Editing an antibody Fv against a Bacillota core-binding domain protein

The target is the core-binding (CB) domain-containing protein from a Bacillota bacterium.

Target sequence: MTVRGKVHFLTAYIEFLLDEGIKSEEYYLADASRFLRFLLTRVEQGDVQAFVEKFSPSYQKRLRRTLRKFYTFARKELQITNKVLEEI

Starting Fv, numbered sequentially along each chain (H: marks heavy, L: marks light, and target residues take no prefix): VH: EVKLEESGGGLVQPGRSMKLSCVASGFPFSLFTMNWVRQSPEKGLEWIAQILTKVFNYETYYSDSVKGRFTISRDDSKSSVYLQMKNLRSEDMGIYYCTWESFKGLNWGQGTSVTVSS VL: DVVMTQTPLSLPVSLGDQASISCRSSQSVEDEFGLIFLHWYLQKPGQSPKLLIHRASNRASGVPDRFSGSGSGTDFTLKISRVEAEDLGVYFCSQDEHIEITFGGGTKLELK

In silico complex, binder last:
């Protein structure tokens, strides 16, 4: 993913969060940035679940909520069609 | 309401310097890429410079026509972006727009006019 | 640089006419997800450009449904089904998939 691709991706996500009325964009951005580095290499079935399982149980709960919003956005706005939402 | 307000334009002699400012409100400015775009009768709309956000270490990009002469900068605490223009030429004349870069394209201010005349 | 070529440069019309404006890019403005980073702006006299259509076919908020955008790859079209007086002005296409951001030369929609 190019620099322009990363800018577009994060900009789209920020605007989605703003449209949803979410004001704590900074911690959503931190979570998305960590996940974006993962996405730059691959997106495969099961990879997202493995990524989430690396973290503490309390963080996993927040991270799953964040990733559900992220993949809802990705399906709706970026036309990504995968089964991640069904797995997490 | 999103608002971009450019200032600092005016009449300048060739070879002189000028600094444009743009103050933003109504959106979380620090999270969005900012650009300067100019408009002239001869060249139409011409992208000039871009400054990225903190996540991208505030990286900057310039069109070849201004590289080395113009410097874009931002101050997130003041929701402001700047364009320092040095060694101005007659071909730099035009209306300069501050833009914030949305996923849906550019959002434009009202523009500030730069006239380069001897 | 991605060169954006608009045709025609001037489009004289009568009110009520259908209008069609072409924009061609010198290379693809699609990303790896198939999203098209091609936008249309309208600049009315004495005003700054305003977003009309984003990502080839999506009308901006408040834009009437007589405006439609289409296209893929490197060929894009803006259509106005019935021109009204408020539609007069200069139309620009632009891409922001690549740096530098580039613009078409403009198409002036004007009365005959």
């Amino acid at each position: 993913m190019t620099v322009r691709g990363k800018v577009h991706f994060l900009t789209a996500y920020i605007e989605f969060l703003l449209d949803e009325g979410i004001k704590s964009e900074e911690y959503y951005l931190a979570d998305a940035s960590r996940f974006l580095r993962f996405l730059l290499t691959r997106v495969e079935q099961g990879d997202v679940q493995a990524f989430v399982e690396k973290f503490s149980p309390s963080y996993q709960k927040r991270l799953r909520r964040t990733l559900r919003k992220f993949y809802t956005f990705a399906r709706k706005e970026l036309q990504i069609t995968n089964k991640v939402l069904e797995e997490i | 309401e999103v608002k971009l307000e450019e200032s600092g334009g005016g009449l300048v002699q060739p070879g002189r310097s000028m600094k444009l400012s743009c103050v933003a409100s109504g959106f979380p400015f620090s999270l969005f890429t900012m650009n300067w775009v100019r408009q002239s009768p001869e060249k139409g709309l011409e992208w000039i410079a871009q400054i990225l956000t903190k996540v991208f270490n505030y990286e900057t990009y310039y069109s070849d026509s201004v590289k080395g002469r113009f410097t874009i900068s931002r101050d997130d605490s003041k929701s402001s972006v700047y364009l320092q223009m040095k060694n101005l030429r007659s071909e730099d004349m035009g209306i300069y727009y501050c833009t914030w870069e949305s996923f849906k394209g550019l959002n434009w201010g009202q523009g500030t006019s730069v006239t380069v005349s001897s | 640089d991605v060169v954006m070529t608009q045709t025609p440069l001037s489009l004289p019309v009568s009110l009520g006419d259908q209008a069609s404006i072409s924009c061609r890019s010198s290379q693809s403005v699609e990303d790896e997800f198939g999203l098209i980073f091609l936008h249309w702006y309208l600049q009315k006299p004495g005003q700054s450009p305003k977003l009309l259509i984003h990502r080839a076919s999506n009308r901006a908020s408040g834009v009437p449904d007589r405006f439609s955008g289409s296209g893929s790859g490197t060929d894009f079209t803006l259509k106005i089904s019935r021109v009204e007086a408020e539609d007069l002005g200069v139309y620009f296409c632009s891409q922001d998939e690549h740096i530098e951001i580039t613009f078409g030369g403009g198409t002036k929609l004007e009365l005959k």

Every structure and effect described here comes from a computational prediction of the interface, and none has been measured.

Is predicted binding to the target diminished in the H:V55I variant? No, it is about the same. In CDR-H2, H:V55 only grazes L10, while isoleucine, one carbon larger, rests against L29. This added hydrophobic contact brings no clear benefit, so the starting design remains the running best.

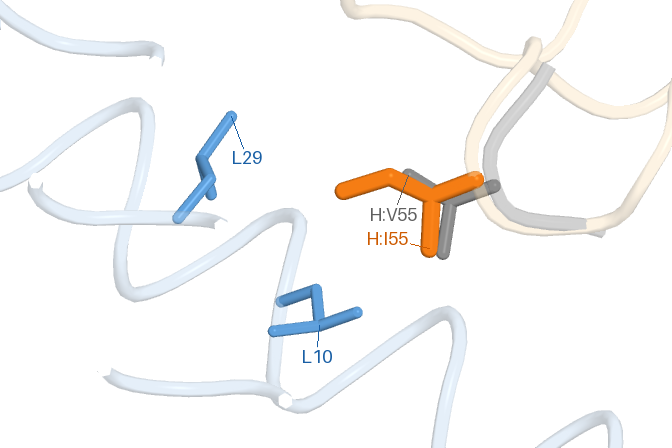
H:V55I near L10 and L29, with the old side chain gray, the new one orange and target residues blue. Here and below, any dashes link polar atoms that lie close in one sampled model; a bond that most other predictions lack is treated as absent in the text.

Is the variant with H:F56P and H:K104R expected to hold onto the target as well as before? No, it is predicted to hold on less well, and both edits are dropped. The H:F56 ring lies against K6, V7 and L10, whereas H:K104 only brushes E15. The variant cannot be placed reliably on the target. Losing the ring and constraining the backbone with proline is a plausible cause, but neither edit is tested alone.

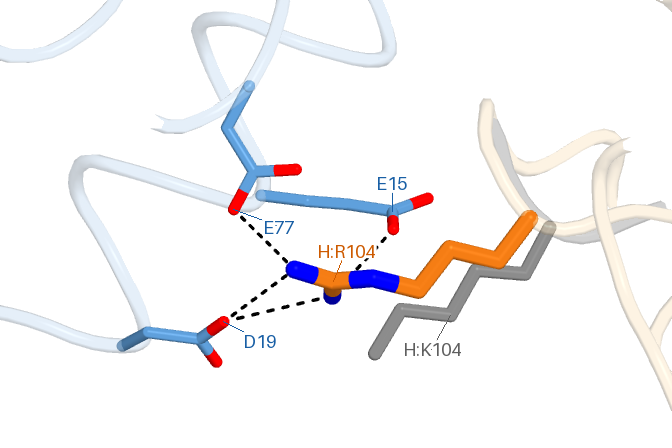
H:K104R with target residues E15, D19 and E77.

Is modelled complex formation favoured or disfavoured by L:F37H? Neither; it is essentially unaffected. Both rings sit against H8, suggesting that this CDR-L1 position tolerates a more polar ring. Elsewhere, L:E32 picks up M1 and L:L35 loses Q79. The running best is unchanged.

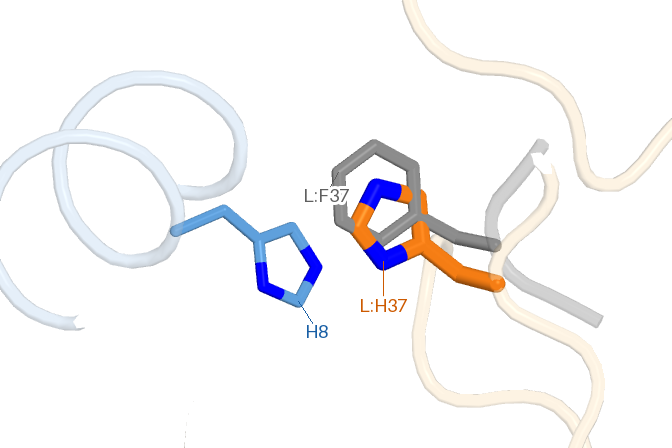
L:F37H beside target residue H8.

Is predicted binding diminished in the variant with H:L31Y and L:E97A? No; it is enhanced, and this becomes the running best. In CDR-H1, H:L31 touches I14 and L29. Tyrosine keeps I14, reaches E25 and E26, and hydrogen-bonds to E25, so its ring and hydroxyl seem suited to a place where hydrophobic surface meets acidic residues. L:A97, like the glutamate before it, only skims R4 and H8. Meanwhile L:F33 gains L40 and L:L35 loses Q79. The tyrosine makes the more visible change, but either edit may contribute.

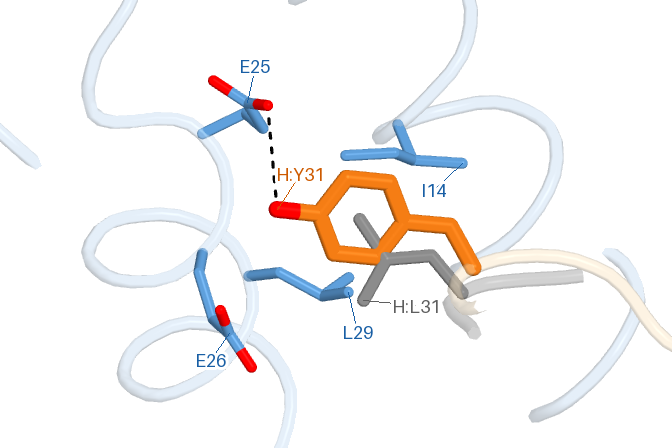
H:L31Y among target residues I14, E25, E26 and L29.

With H:V55I, L:F37H and L:I99T together, does the modelled Fv still hold on as well as before? Yes, and even better, so all three edits are carried forward. H:I55 adds S33 to the L29 contact that valine makes in this background. L:H37 stays against H8, and L:T99 in CDR-L3 touches R4 more lightly than isoleucine does. L:E32 now meets T2 and hydrogen-bonds to its backbone, while some contacts with L78 and I80 fall away. The first two edits were each neutral in the starting design, so the gain could come from the threonine, the combination or the changed background.

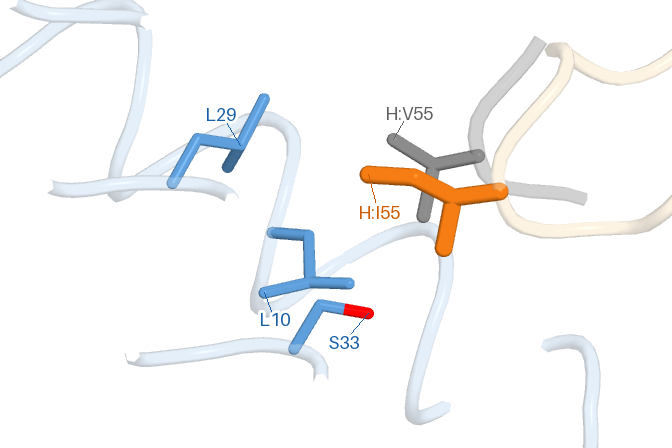
H:V55I with target residues L10, L29 and S33.

Is complex formation predicted to be favoured or disfavoured by H:Y31V, H:L52F and H:F103T? Strongly disfavoured, and the running best stands. Before the edits, H:Y31 covers I14, E25, E26 and L29, H:L52 touches V7, and H:F103 lies on T11 and A12 with its backbone hydrogen-bonded to E15. No dependable binding geometry emerges afterwards. Removing rings at two sites while adding one at another may spoil the fit, though this round cannot apportion the damage.

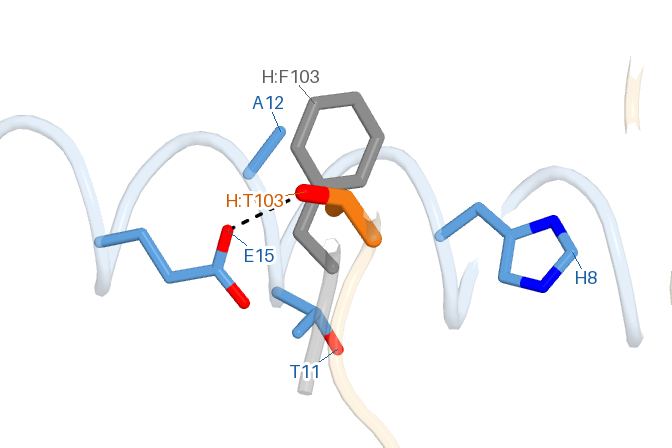
H:F103T with target residues H8, T11, A12 and E15.

Is computed binding diminished in the variant with H:I55T, L:A97K and L:I101L? Yes, diminished, and none is kept. H:T55 gives up isoleucine's packing against L29 and S33 and only grazes L10 and S33. L:K97 gains backbone hydrogen bonds to R4 and H8, and L:H98 gains one to R4, while L:L101 remains marginal at R4. L:E32, however, loses M1 and T2. The lost contacts may outweigh the new hydrogen bonds.

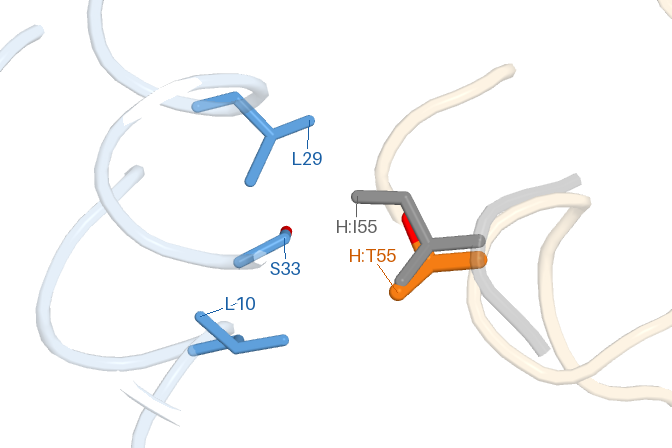
H:I55T with target residues L10, L29 and S33.

Does the variant with H:F103L, H:K104L and L:L35D keep its predicted hold on the target? No, it holds on far less well and is set aside. Of the replaced residues, H:F103 engages T11, A12 and E15, while H:K104 and L:L35 make only glancing contact with E15 and L78, respectively. The new complex is too uncertain to read. Removing a positive charge near E15, placing a negative one near hydrophobic L78 and losing the ring could each be costly.

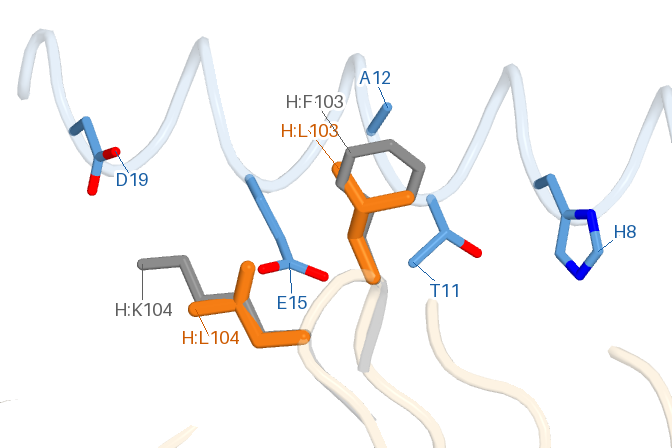
H:F103L and H:K104L with target residues H8, T11, A12, E15 and D19.

Is modelled complex formation favoured or disfavoured by H:F103N alone? Disfavoured, so the running best keeps its phenylalanine. At this CDR-H3 position, asparagine preserves the packing against T11 and A12 and the backbone hydrogen bond to E15. L:D31 even gains H8, and L:E32 gains G5. The contacts do not explain the decline.

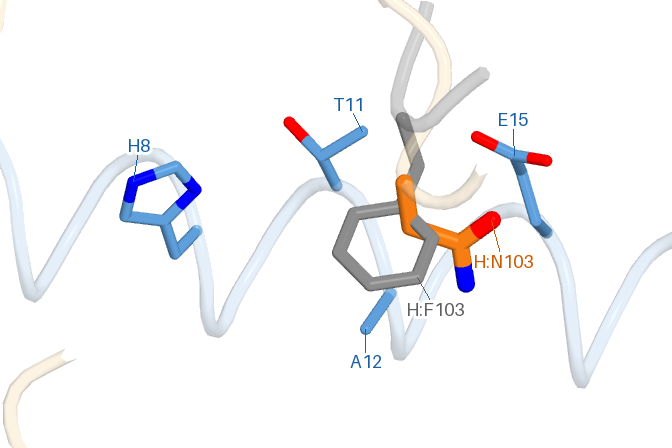
H:F103N with target residues H8, T11, A12 and E15.

Is predicted binding diminished in the H:E101Q variant? No; it is enhanced, giving a new running best. H:E101 in CDR-H3 forms a salt bridge with R4, whereas the neutral glutamine merely brushes T11. R4 finds other partners, hydrogen-bonding to H:Q50 and L:T99 and packing against the latter. The hydrogen bonds from L:D96 to R4 and from H:S102 to E15 disappear, as does the packing of H:L52 on V7. One interpretation is that shielding the glutamate from water costs more than its salt bridge repays when neutral groups can satisfy R4 instead.

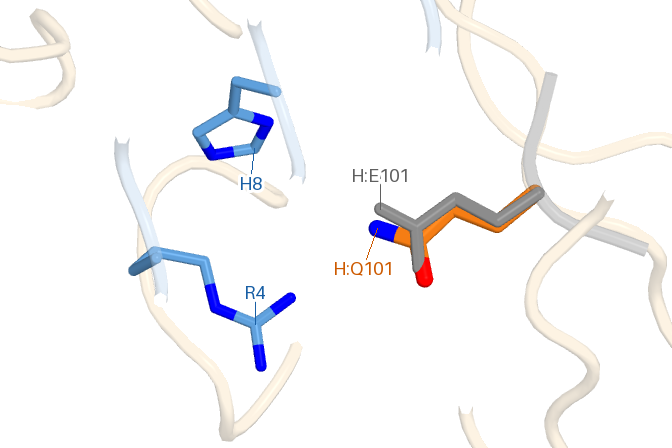
H:E101Q with target residues R4 and H8.

Is the variant with H:S30R and H:F103S expected to hold on as well as before? Yes, and even better; both edits join the running best. H:S30 has no stable target contact, but the longer, positively charged arginine forms a salt bridge with E25. H:S103 gives up T11, keeps A12 and the backbone hydrogen bond to E15, and adds a side-chain hydrogen bond to E15. Each edit offers a partner to an acidic target residue, which may explain the gain, but their shares cannot be separated. Nearby, L:D31 settles against H8 as L:D96 loses its backbone bond there.

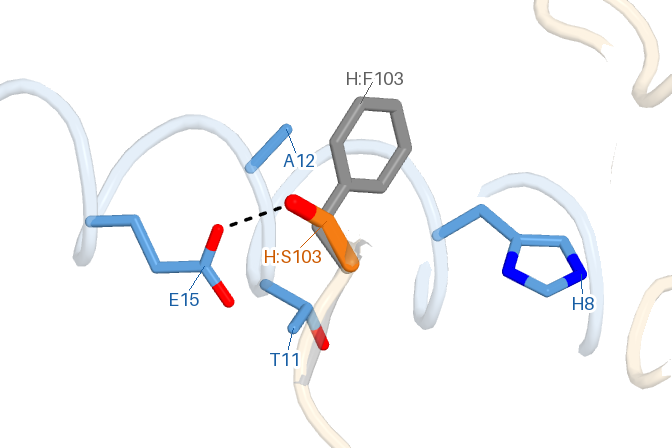
H:F103S with target residues H8, T11, A12 and E15.

Is computed complex formation favoured or disfavoured by H:S103F with L:T99L? Disfavoured, and both are discarded. Phenylalanine recovers T11 but cannot make serine's side-chain hydrogen bond to E15. Leucine likewise loses threonine's hydrogen bond to R4 and scarcely reaches that residue. H:Y31 also slips off E26, and H:I55 off S33. The result is consistent with one or both hydroxyl groups being useful.

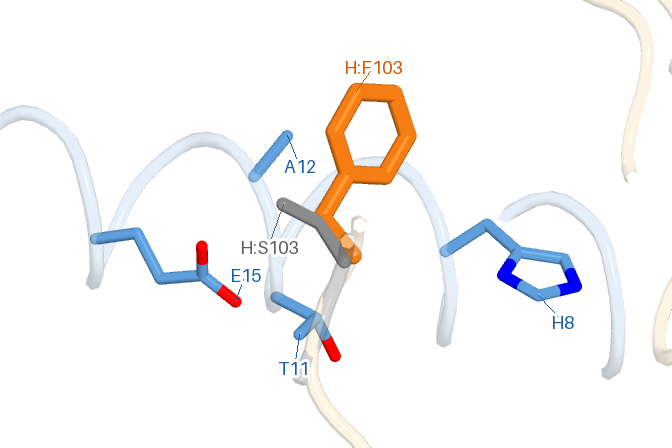
H:S103F with target residues H8, T11, A12 and E15.

Is predicted binding diminished in the variant with H:F32T, H:L52F and L:F33G? Yes, greatly, and the running best stays. H:F32 spans T11, I14, E15 and L18, and L:F33 nestles among M1, G5, F9, L40 and L78, whereas H:L52 only skims R4 and V7. The variant has no trustworthy placement. Threonine and glycine probably cannot cover these largely nonpolar patches as the rings do, and the added bulk of H:F52 may also matter.

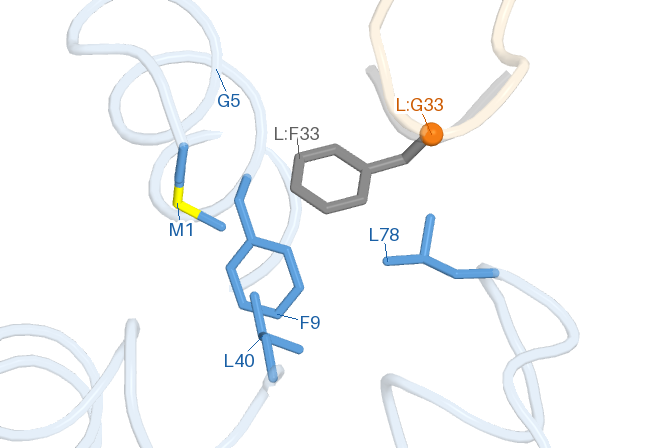
L:F33G, with the variant laid onto the earlier design's pose, among target residues M1, G5, F9, L40 and L78.

With L:H37F and L:T99N, does the modelled Fv still hold on as well as before? No, it holds on less well, so neither edit is adopted. L:F37 rests against H8 as histidine does, but L:N99 loses threonine's hydrogen bond and close packing with R4. H:F32 also loses I14, and L:E32 its bond to the T2 backbone. The opposite ring swap was neutral in an earlier background, which casts suspicion on the asparagine without isolating it. Polarity alone may not be enough beside R4.

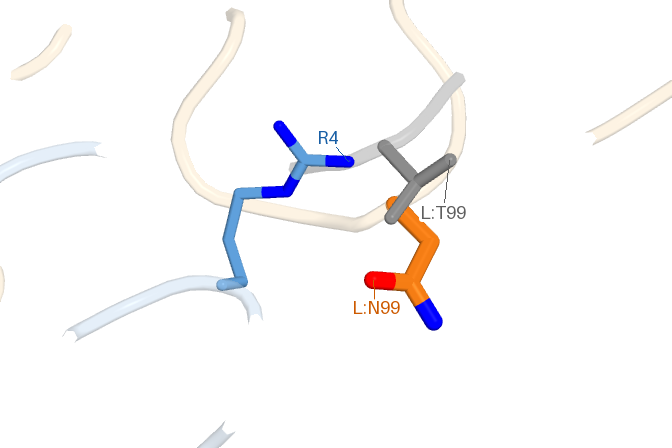
L:T99N beside target residue R4.

Is complex formation predicted to be favoured or disfavoured by H:R30K, H:F32H and H:L52Y? Strongly disfavoured, leaving the running best as it is. H:K30 moves the salt bridge from E25 to E26, and H:Y52 gains packing against V7. H:H32 exchanges phenylalanine's broad contact with T11, I14, E15 and L18 for a hydrogen bond to E15, and L:E32 loses contacts with T2. The histidine exchange looks like a poor trade, although the other edits could share the blame.

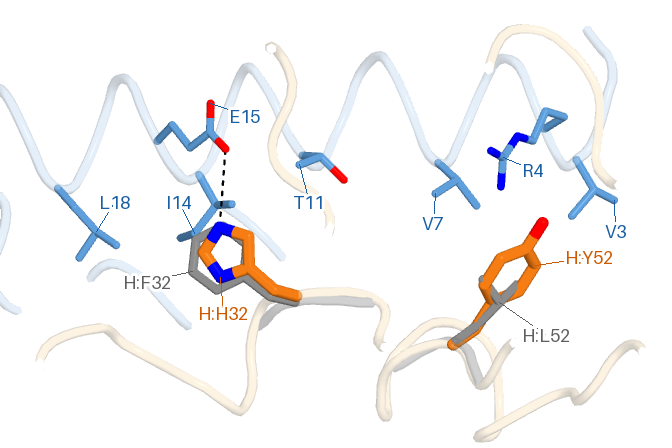
H:F32H and H:L52Y with target residues V3, R4, V7, T11, I14, E15 and L18.

Is computed binding diminished in the variant with H:L52F, L:D31T and L:E32R? Yes, diminished, and the edits are not retained. H:F52 meets V3 and V7, making closer contact than leucine, but neither new light-chain residue engages the target steadily. That forfeits the contact of L:D31 with H8, along with the packing of L:E32 against M1 and T2 and its hydrogen bonds to T2 and G5. Acidic side chains often suit the exposed backbone amides at the start of a helix, which may be why arginine is a poor substitute here.

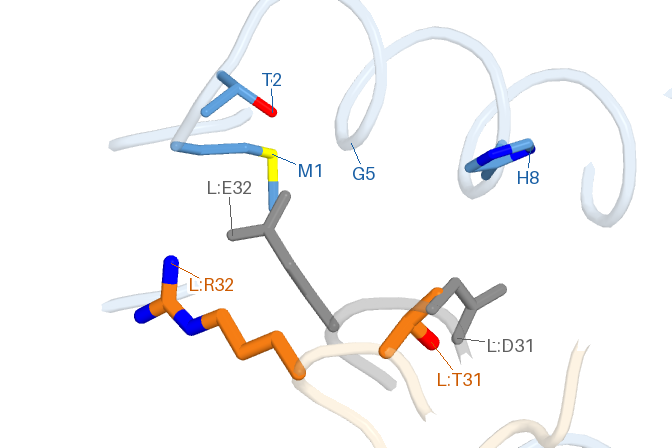
L:E32R and L:D31T with target residues M1, T2, G5 and H8.

The overall best design carries H:S30R, H:L31Y, H:V55I, H:E101Q, H:F103S, L:F37H, L:E97A and L:I99T. It is predicted to bind far better than the starting Fv, with a confidently modelled interface.

Final sequence: VH: EVKLEESGGGLVQPGRSMKLSCVASGFPFRYFTMNWVRQSPEKGLEWIAQILTKIFNYETYYSDSVKGRFTISRDDSKSSVYLQMKNLRSEDMGIYYCTWQSSKGLNWGQGTSVTVSS VL: DVVMTQTPLSLPVSLGDQASISCRSSQSVEDEFGLIHLHWYLQKPGQSPKLLIHRASNRASGVPDRFSGSGSGTDFTLKISRVEAEDLGVYFCSQDAHTEITFGGGTKLELK

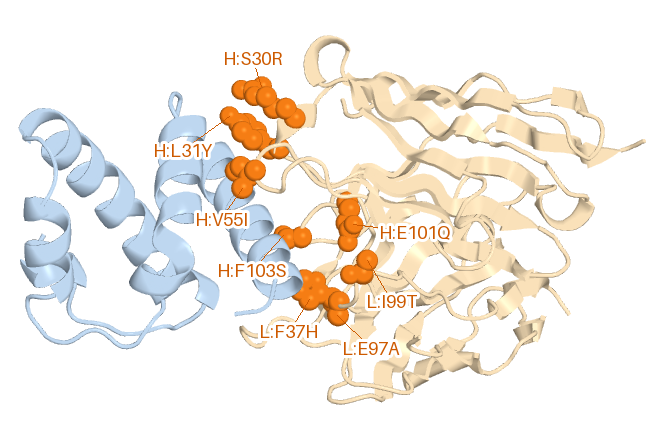
The whole final complex, with the target pale blue, the binder pale orange and side chains that differ from the start as orange spheres.

Against this target, the predictions favour aromatic rings over the nonpolar patches: H:F32 at T11, I14 and L18, H:F56 at K6, V7 and L10, and L:F33 at M1, F9, L40 and L78. H:P28 on L18 and H:I55 on L29 extend that packing, and H:Y31 links it to the acidic E25 and E26.

Around the rings, they favour well-matched polar groups: positive H:R30 at E25, the small hydroxyl side chain of H:S103 at E15, and acidic L:E32 at T2 and G5. H8 is met by L:D31, the L:A97 backbone and a ring such as L:H37. R4 is better served by neutral H:Q50 and L:T99 than by a salt bridge from H:E101. H:E101Q is the only improvement made by a single edit, so the other preferences are less certain.

The predictions argue against replacing the anchoring rings with smaller or more polar residues, reversing the charge of L:E32, exchanging L:T99 for leucine or asparagine, and making H:F103N. Every variant with an aromatic ring in place of H:L52 also fares worse, though always alongside other edits.